# Reshaping a nanobody's interface with acyl-CoA-binding protein

The target is acyl-CoA-binding protein (ACBP).

Target sequence: MSDLQARFDQAQLDVKGLSERPSNMTLLRLYALFKQGSDGDAHGDKPGFTDIVGRYKYEAWEGLKGTSQDDARQKYIELVEELKSGATT

Starting nanobody, numbered sequentially along the chain: QWQLVESGGGLVQAGGSLRLSCTASGFTVSDFPTGWYRQTAGNEREWVAFIDSRGGLIYADSVKGRFTISRDNAKNTVYLQMNSLKPEDTAVYYCATIRLDVGPNPSSDFYWGQGTPVTVSS

Modelled complex:
């Protein structure tokens, strides 16, 4: 497991322990960075139009198209660290 | 603390109209897809209409042409104008928005209001 992967895995655990709930927009960005870091560019069937939640999440992931997996992992880690320090919400 | 408060429900004759309101507090309603579901006794909630953060409108086929969703950002309120009402529109109408769970891959769920009952008599 690379150092980056280990830090990415640790950040995922850390997000569950945040003392304050991040904003919904920040949670969506965490989701999108998680997917981009884990799976790369958005792929698979886009959720149907009646799956409002699924479409919302898919579109956020799709918005990161072209970001490398390593860059997305790094950005995820940085965002979690900002949340832990109170530097962002 | 998020809150969604529905109003405007009631009893109306078939062919009539009602306007439902959903006022949000604790968040800005235009930041998230927000809209309406409805539920009859013993059934799952059925989506009706949504307005997304960019103003895109999505309607269930059963209400297209009869219902109109709109948003007033200054009042932090979403409306559902229901025209040409039918007895089958009878339901409790719930305002809903998306609220993500905290986690690395958040499961998403709707955040719901209390509901406002609508009865359409024939």
């Amino acid at each position: 497991m690379s150092d980056l992967q280990a830090r990415f895995d640790q950040a995922q655990l850390d997000v569950k322990g945040l003392s304050e709930r991040p904003s919904n927009m920040t949670l969506l960005r965490l989701y999108a960075l998680f997917k981009q870091g884990s799976d790369g560019d958005a792929h698979g069937d886009k959720p149907g139009f009646t799956d409002i939640v699924g479409r919302y999440k898919y579109e956020a992931w799709e918005g990161l198209k072209g970001t490398s997996q390593d860059d997305a992992r790094q950005k995820y880690i940085e965002l979690v660290e900002e949340l832990k320090s109170g530097a962002t919400t | 603390q998020w809150q969604l408060v529905e109003s405007g429900g009631g009893l109306v004759q078939a062919g009539g109209s009602l306007r439902l309101s959903c006022t949000a507090s604790g968040f800005t309603v235009s930041d998230f897809p927000t809209g309406w579901y409805r539920q009859t006794a013993g059934n799952e909630r059925e989506w009706v209409a949504f307005i997304d953060s960019r103003g895109g409108l999505i309607y269930a086929d059963s209400v297209k042409g009869r219902f109109t969703i709109s948003r007033d950002n200054a009042k932090n309120t979403v409306y559902l104008q229901m025209n040409s009402l039918k007895p089958e529109d009878t339901a409790v109408y719930y305002c809903a928005t998306i609220r993500l769970d905290v986690g690395p891959n958040p499961s998403s769920d709707f955040y719901w209001g209390q509901g406002t009952p609508v009865t359409v008599s024939s």

Nothing here rests on binding measurements; every structure and effect is predicted.

## The contacts around target Phe49 and Ile52

In the first step, the binder is changed by P33A+I58L. What follows for predicted binding is a large impairment. In the starting design, Pro33 of CDR1 rests against target Ile52 and Tyr56, while Ile58 of CDR2 meets target Phe49. The variant cannot be placed reliably on ACBP, so its contacts are unknown. Proline's rigidity or isoleucine's shape may matter, but the paired mutations do not separate the two. The starting sequence remains the working design.

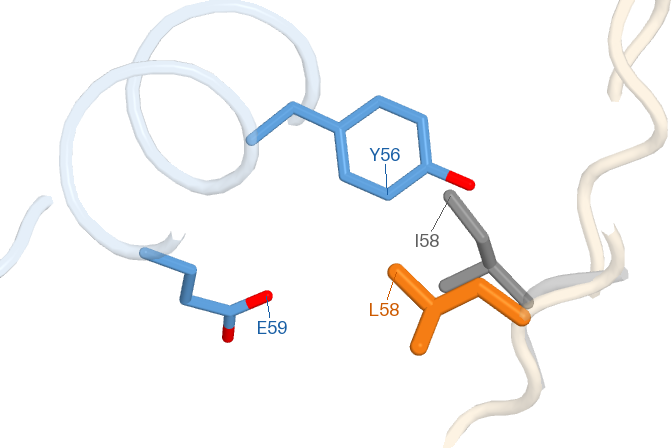
I58L near target Tyr56 and Glu59, with the old binder laid onto the new pose, the old side chain gray, the new one orange and target residues blue. These views use one predicted model apiece and draw its polar contacts as dashes; the discussion ignores those that don't recur across predictions.

## CDR3 against target Tyr31 and Phe34

For the N105D+D109S variant, we'd expect binding to be stronger than the working design's. Binder Asn105 touches target Phe34. Aspartate keeps that contact, adds target Tyr31 and forms a salt bridge with target Lys57. Position 109 has no steady partner before or after, so the new charge pair is a plausible explanation, though it is not tested alone. Elsewhere, binder Ser53 gains a backbone hydrogen bond with target Tyr56, while binder Ile98, Pro104 and Phe110 lose some packing. Both mutations are carried forward.

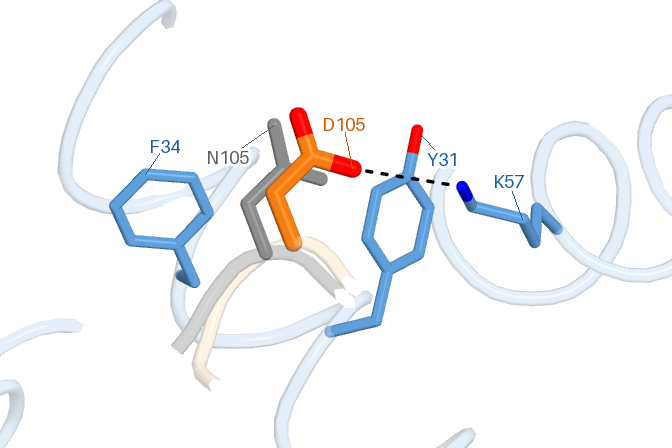
N105D with target Tyr31, Phe34 and Lys57.

The predicted outcome of P104K for engagement of the target is a loss. Lysine reaches target Gln12 and Phe34 just as proline does, but binder Asp31, Phe32 and Val102 lose touch with target Met25, Leu28 and Arg21, respectively. Proline restricts the backbone, so these distant losses suggest that it helps set the loop's shape and the binder's seating. Pro104 stays.

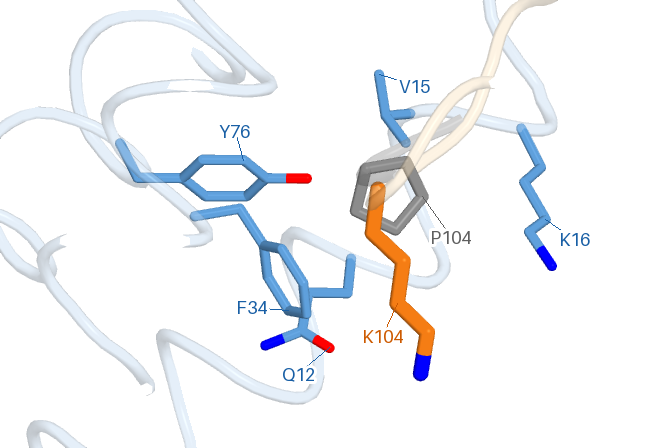
P104K with target Gln12, Lys16 and Phe34.

Next the binder receives P106W, and modelled binding is greatly impaired. Like proline, tryptophan lies against target Tyr31 and makes a backbone hydrogen bond with target Lys57. It also reaches target Leu30 and Phe34. However, binder Pro104 comes away from target Gln12 and Phe34, and binder Val102 from target Arg21. The bulky ring seems to win its contacts by displacing its neighbours, which is a reason to inspect the whole loop after any mutation. Pro106 is retained.

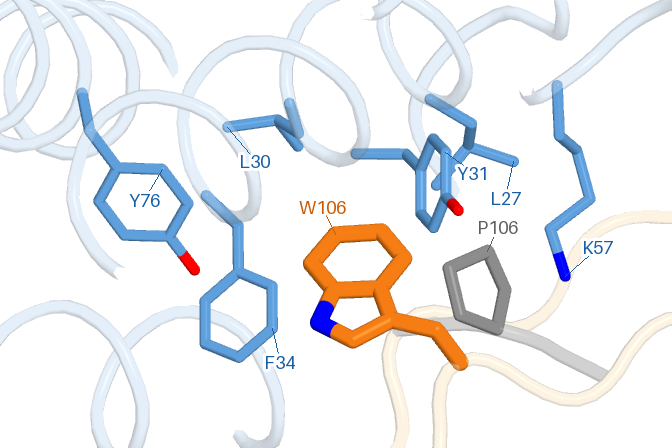
P106W with target Leu30, Tyr31, Phe34 and Lys57.

## The charged sites at target Arg21 and Glu59

For D52N+R99Y, we'd expect much weaker binding than the working design's. Binder Arg99 lies against target Arg21, a pairing of like charges that looks unfavorable, yet tyrosine only grazes target Arg21 and Asn24. Arginines can stack their flat ends together, so the original packing may outweigh the repulsion.

In CDR2, Asp52 brushes target Tyr56, whereas asparagine finds no lasting partner. The hydrogen bond from binder Ser53 to that tyrosine also disappears, along with some packing by binder Phe32 and Asp105. Either mutation could be responsible, and neither is kept.

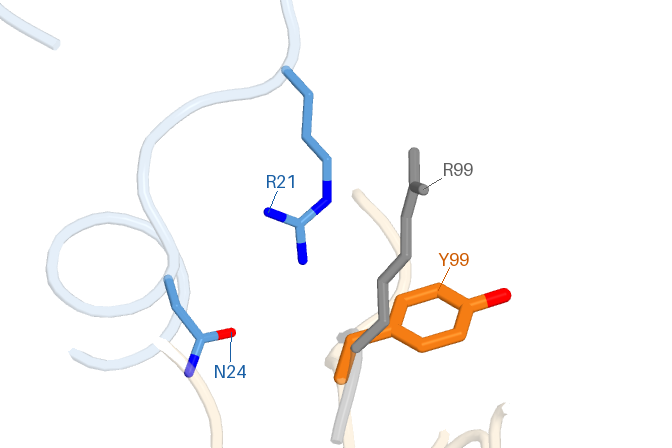
R99Y with target Arg21 and Asn24.

The computed outcome of R54H+V102Y for target engagement is a loss. Binder Arg54 forms a salt bridge with target Glu59, while the shorter, mostly neutral histidine makes no steady contact. At binder position 102, tyrosine keeps valine's contacts with target Arg21 and Pro22, trades target Leu27 for Lys16, and hydrogen bonds to the Arg21 backbone. That bond may be too little to repay the lost charge pair and hydrophobic contact. The working design is unchanged.

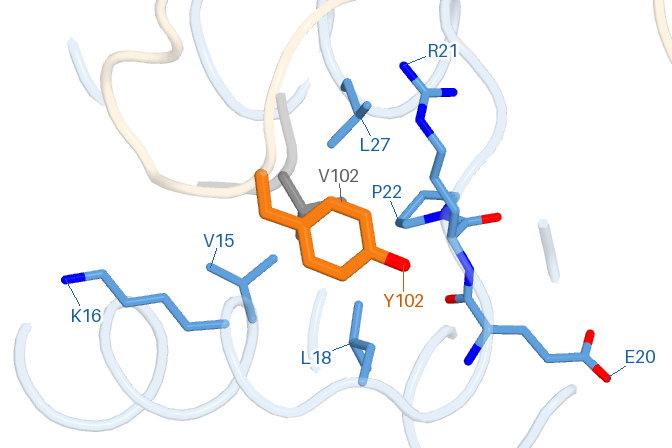
V102Y with target Lys16, Arg21, Pro22 and Leu27.

## CDR3 along target Leu27

The binder is changed by D101F+P104N, and a large impairment of predicted binding follows. Binder Asp101 only skims target Leu27, while Pro104 sits against target Gln12 and Phe34. No dependable pose emerges for the variant, so new contacts cannot explain the result. Losing the proline may loosen the loop, as suggested for P104K, but the phenylalanine could also contribute. Both mutations are dropped.

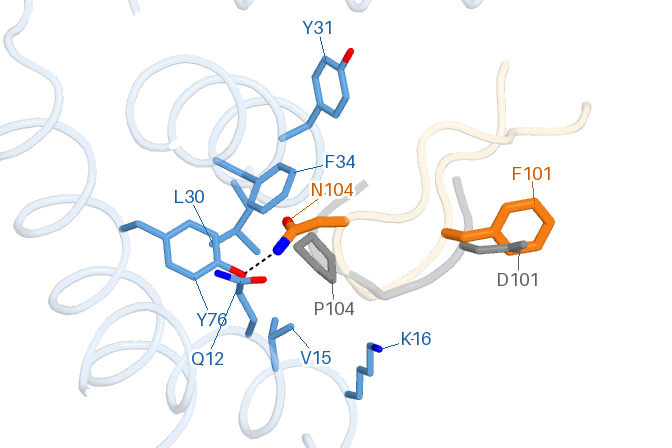
D101F+P104N with target Gln12, Lys16, Tyr31 and Phe34.

For L100E+S108M, we'd expect binding to be far weaker than the working design's. Binder Leu100 nestles against target Leu27 and Leu28 and makes backbone hydrogen bonds with target Arg21 and Asn24. Binder Ser108 touches target Val53. The variant's placement is uncertain, but pressing a charged glutamate against leucines would probably be costly, because it must shed water without a compensating partner. Methionine's share is unknown, and neither mutation is adopted.

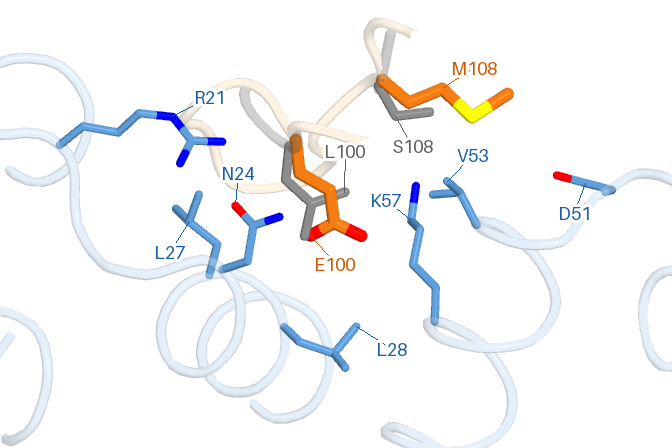
L100E+S108M with target Asn24, Leu27, Leu28 and Val53.

## The loops around target Asn24, Tyr56 and Lys57

The predicted outcome of F32V+I98V for engagement of the target is an improvement. Binder Phe32 spans target Asn24, Met25, Leu28 and Tyr56, of which valine keeps only Asn24 and Tyr56. At binder position 98, valine preserves the backbone hydrogen bond with target Asn24 and the contact with Val53, while exchanging target Ile52 for Tyr56.

Target Tyr56 also gains packing from binder Leu100, and its backbone hydrogen bond switches from binder Ser53 to Asp31. Binder Arg54 settles against target Glu59, while Ser108 eases off target Val53. The smaller side chains may let the loops close more comfortably around the tyrosine. Both mutations enter the working design, and the credit belongs to the pair.

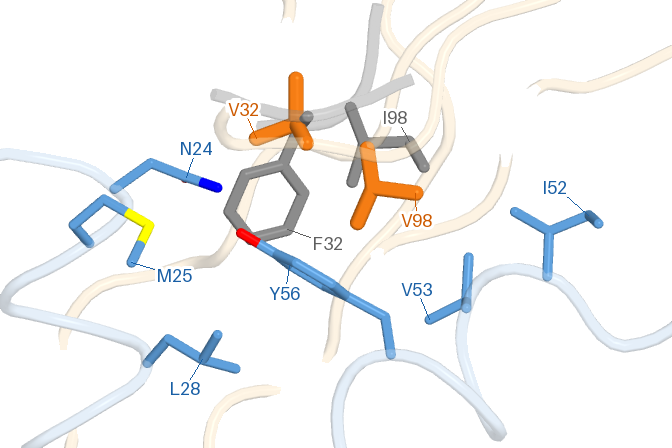
F32V+I98V with target Asn24, Ile52, Val53 and Tyr56.

The next step introduces L100I+S108T, which impairs modelled binding. Isoleucine retains most of binder Leu100's contacts but misses target Lys57. Threonine presses on target Val53 and Lys57, which serine only grazes, and binder Val102 shifts from target Arg21 to Val15. Both new residues branch next to the backbone and might strain the loop, although the contacts give no clear cause. The pair is set aside.

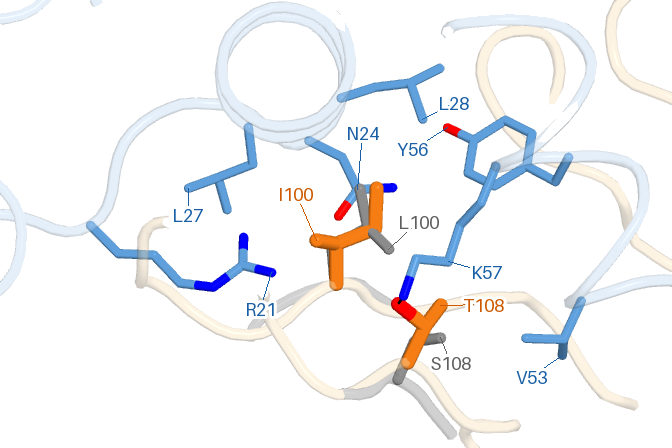
L100I+S108T with target Leu27, Leu28, Val53 and Lys57.

For P106N, we'd expect weaker binding than the working design's. Asparagine preserves proline's contact with target Tyr31 and its backbone hydrogen bond with target Lys57. The changes lie elsewhere: binder Val98 loses its hydrogen bond with target Asn24, Asp105 leaves target Phe34, and Val102 moves from target Arg21 to Val15. Together with P106W, this suggests that the compact, rigid proline organizes its neighbours. It stays in place.

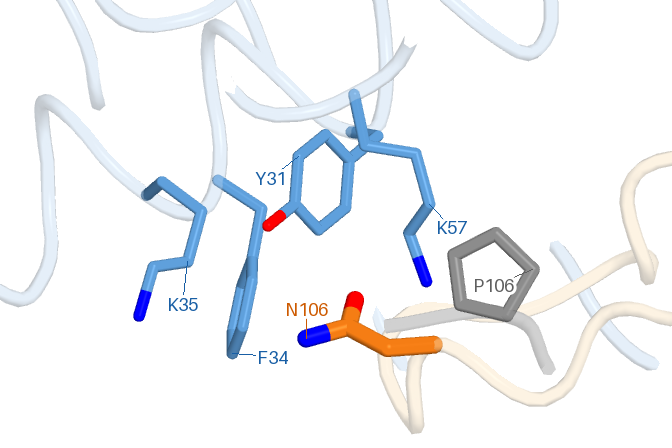
P106N with target Tyr31, Phe34 and Lys57.

The computed outcome of V32W+D101P for target engagement is a large loss. Beforehand, binder Val32 touches target Asn24 and Tyr56, and Asp101 has only a glancing contact with target Leu27. Afterwards there is no trustworthy pose to inspect. Tryptophan may crowd its site, or proline may force an unsuitable bend in CDR3. Neither is carried forward.

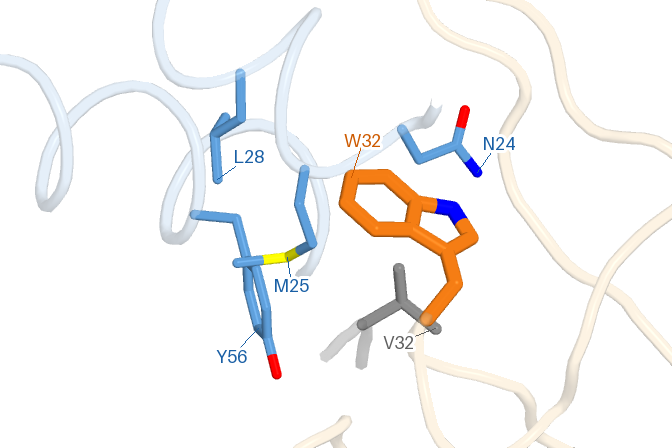
V32W with target Asn24, Met25, Leu28 and Tyr56.

The binder is changed by V32L+V98I. What follows for predicted binding is impairment. Leucine at position 32 meets target Asn24 and Tyr56, as valine does. Isoleucine at 98 adds target Ile52 but loses the backbone hydrogen bond with Asn24. Since Ile98 makes that bond in the starting design, the trouble may lie in how these larger residues fit together. Both valines remain.

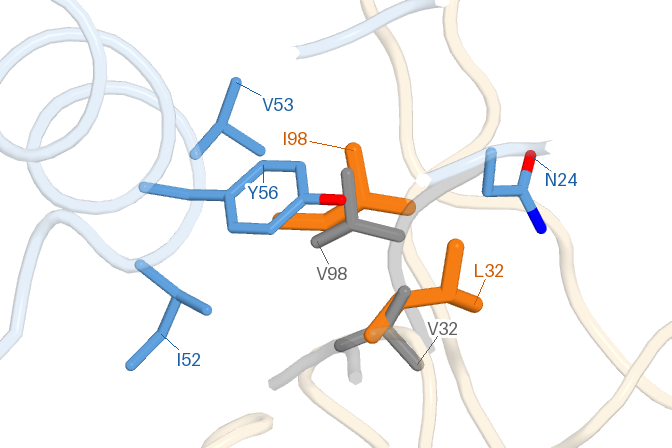
V32L+V98I with target Asn24, Ile52, Val53 and Tyr56.

For S53Y+R54K, we'd expect binding to fall below the working design's. Binder Ser53 touches target Tyr56 and hydrogen bonds to target Glu59, which also forms the salt bridge with binder Arg54. Tyrosine instead spreads over target Asn24, Met25, Leu28 and Tyr56, and lysine finds no steady partner despite its positive charge. Binder Val32 loses target Tyr56, and Leu100 loses target Asn24. The variant appears to abandon Glu59 while intruding on an occupied surface, and it is not kept.

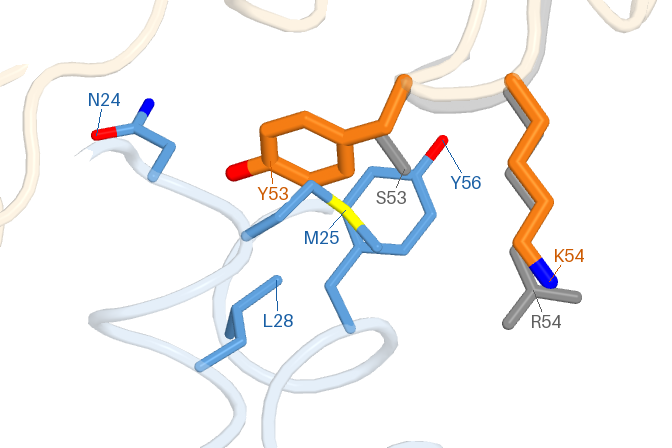
S53Y+R54K with target Asn24, Met25, Leu28 and Tyr56, the old binder laid onto the new pose.

The predicted outcome of V32T for engagement of the target is an improvement. Binder Val32 touches target Asn24 and Tyr56, whereas threonine keeps only Asn24. Threonine has nearly valine's shape, with a hydroxyl replacing a methyl, and may better suit a site beside a polar asparagine. No new hydrogen bond appears, so the contacts alone do not explain the gain. Thr32 joins the working design.

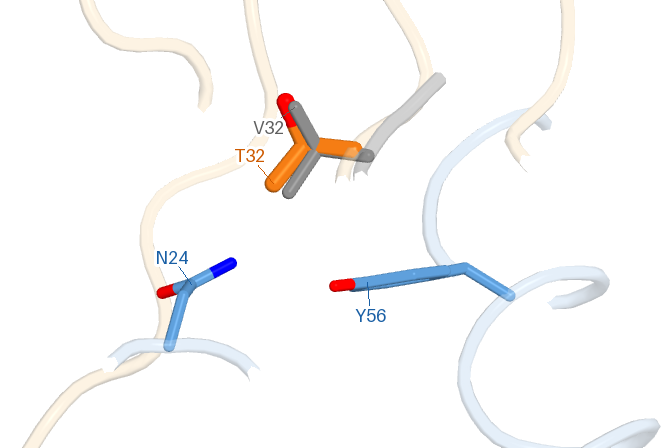
V32T with target Asn24 and Tyr56.

The binder then takes L100N+D101I, and modelled binding is severely impaired. In the working design, Leu100 lies among target Asn24, Leu27, Leu28, Tyr56 and Lys57, while Asp101 hardly reaches target Leu27. The variant yields no reliable arrangement. Asparagine, like glutamate, is probably too polar for this site. However, every variant that replaces binder Asp101 also fares much worse, so a structural role for that residue remains possible. Both mutations are discarded.

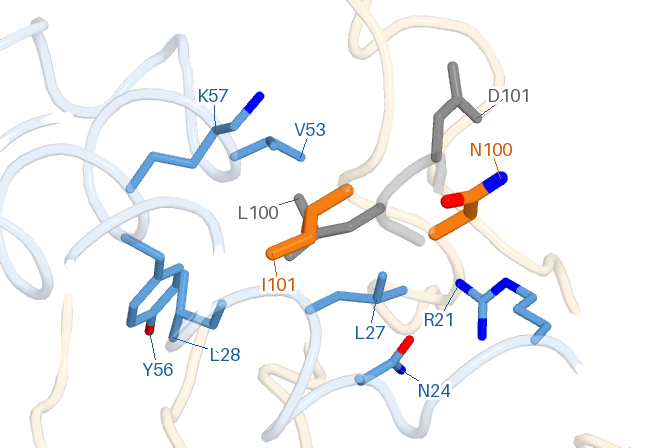
L100N+D101I with target Asn24, Leu27, Leu28 and Tyr56.

For D31Y+L100F, we'd expect binding to be weaker than the working design's. Tyrosine at binder position 31 keeps aspartate's contact with target Met25 and its backbone hydrogen bond with target Tyr56. Phenylalanine keeps all of binder Leu100's partners, while binder Thr32 shifts from target Asn24 to Tyr56. Such similar contacts say little about the cause, though the aromatic rings may fit less comfortably. The working design stands.

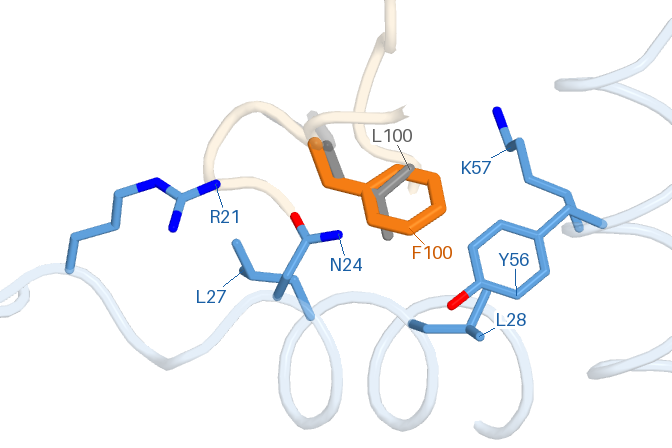
L100F with target Asn24, Leu27, Leu28, Tyr56 and Lys57.

## The whole interface

The best design carries F32T+I98V+N105D+D109S. It is predicted to bind far better than the starting nanobody, and its interface is modelled with moderate confidence.

Final sequence: QWQLVESGGGLVQAGGSLRLSCTASGFTVSDTPTGWYRQTAGNEREWVAFIDSRGGLIYADSVKGRFTISRDNAKNTVYLQMNSLKPEDTAVYYCATVRLDVGPDPSSSFYWGQGTPVTVSS

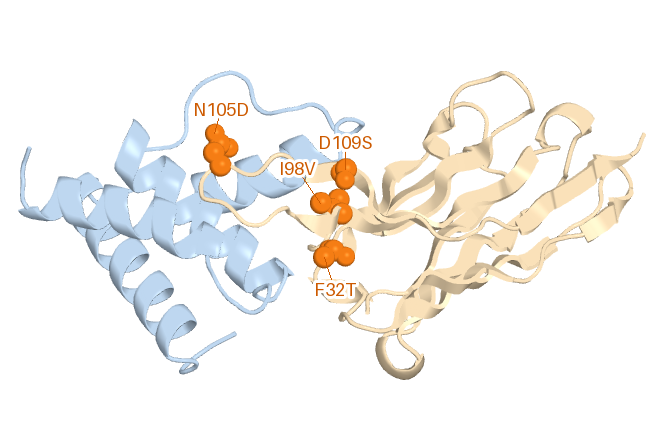
The final complex, with ACBP pale blue, the binder pale orange and side chains that differ from the start as orange spheres.

The predictions favor an interface carried largely by CDR3. At its center is binder Leu100, against target Leu27, Leu28 and Tyr56, with backbone hydrogen bonds to target Arg21 and Asn24. Charged, polar, differently branched and aromatic replacements all fare worse, although each comes with a second mutation. Binder Val102 extends the hydrophobic contact, and single mutations support keeping the prolines at 104 and 106. Aspartate is favored at 105, in company with Ser109, though its salt bridge with target Lys57 is absent from the final model.

Near target Asn24 and Tyr56, the predictions prefer small binder residues: threonine at 32 and valine at 98. They also support retaining binder Pro33 against target Ile52, Ser53 and Arg54 near target Glu59, and Arg99 beside target Arg21, all on the evidence of paired mutations. They disfavor adding aromatic bulk to these loops, placing polar groups against the target's leucines, and gaining contacts at one position at the expense of its neighbours.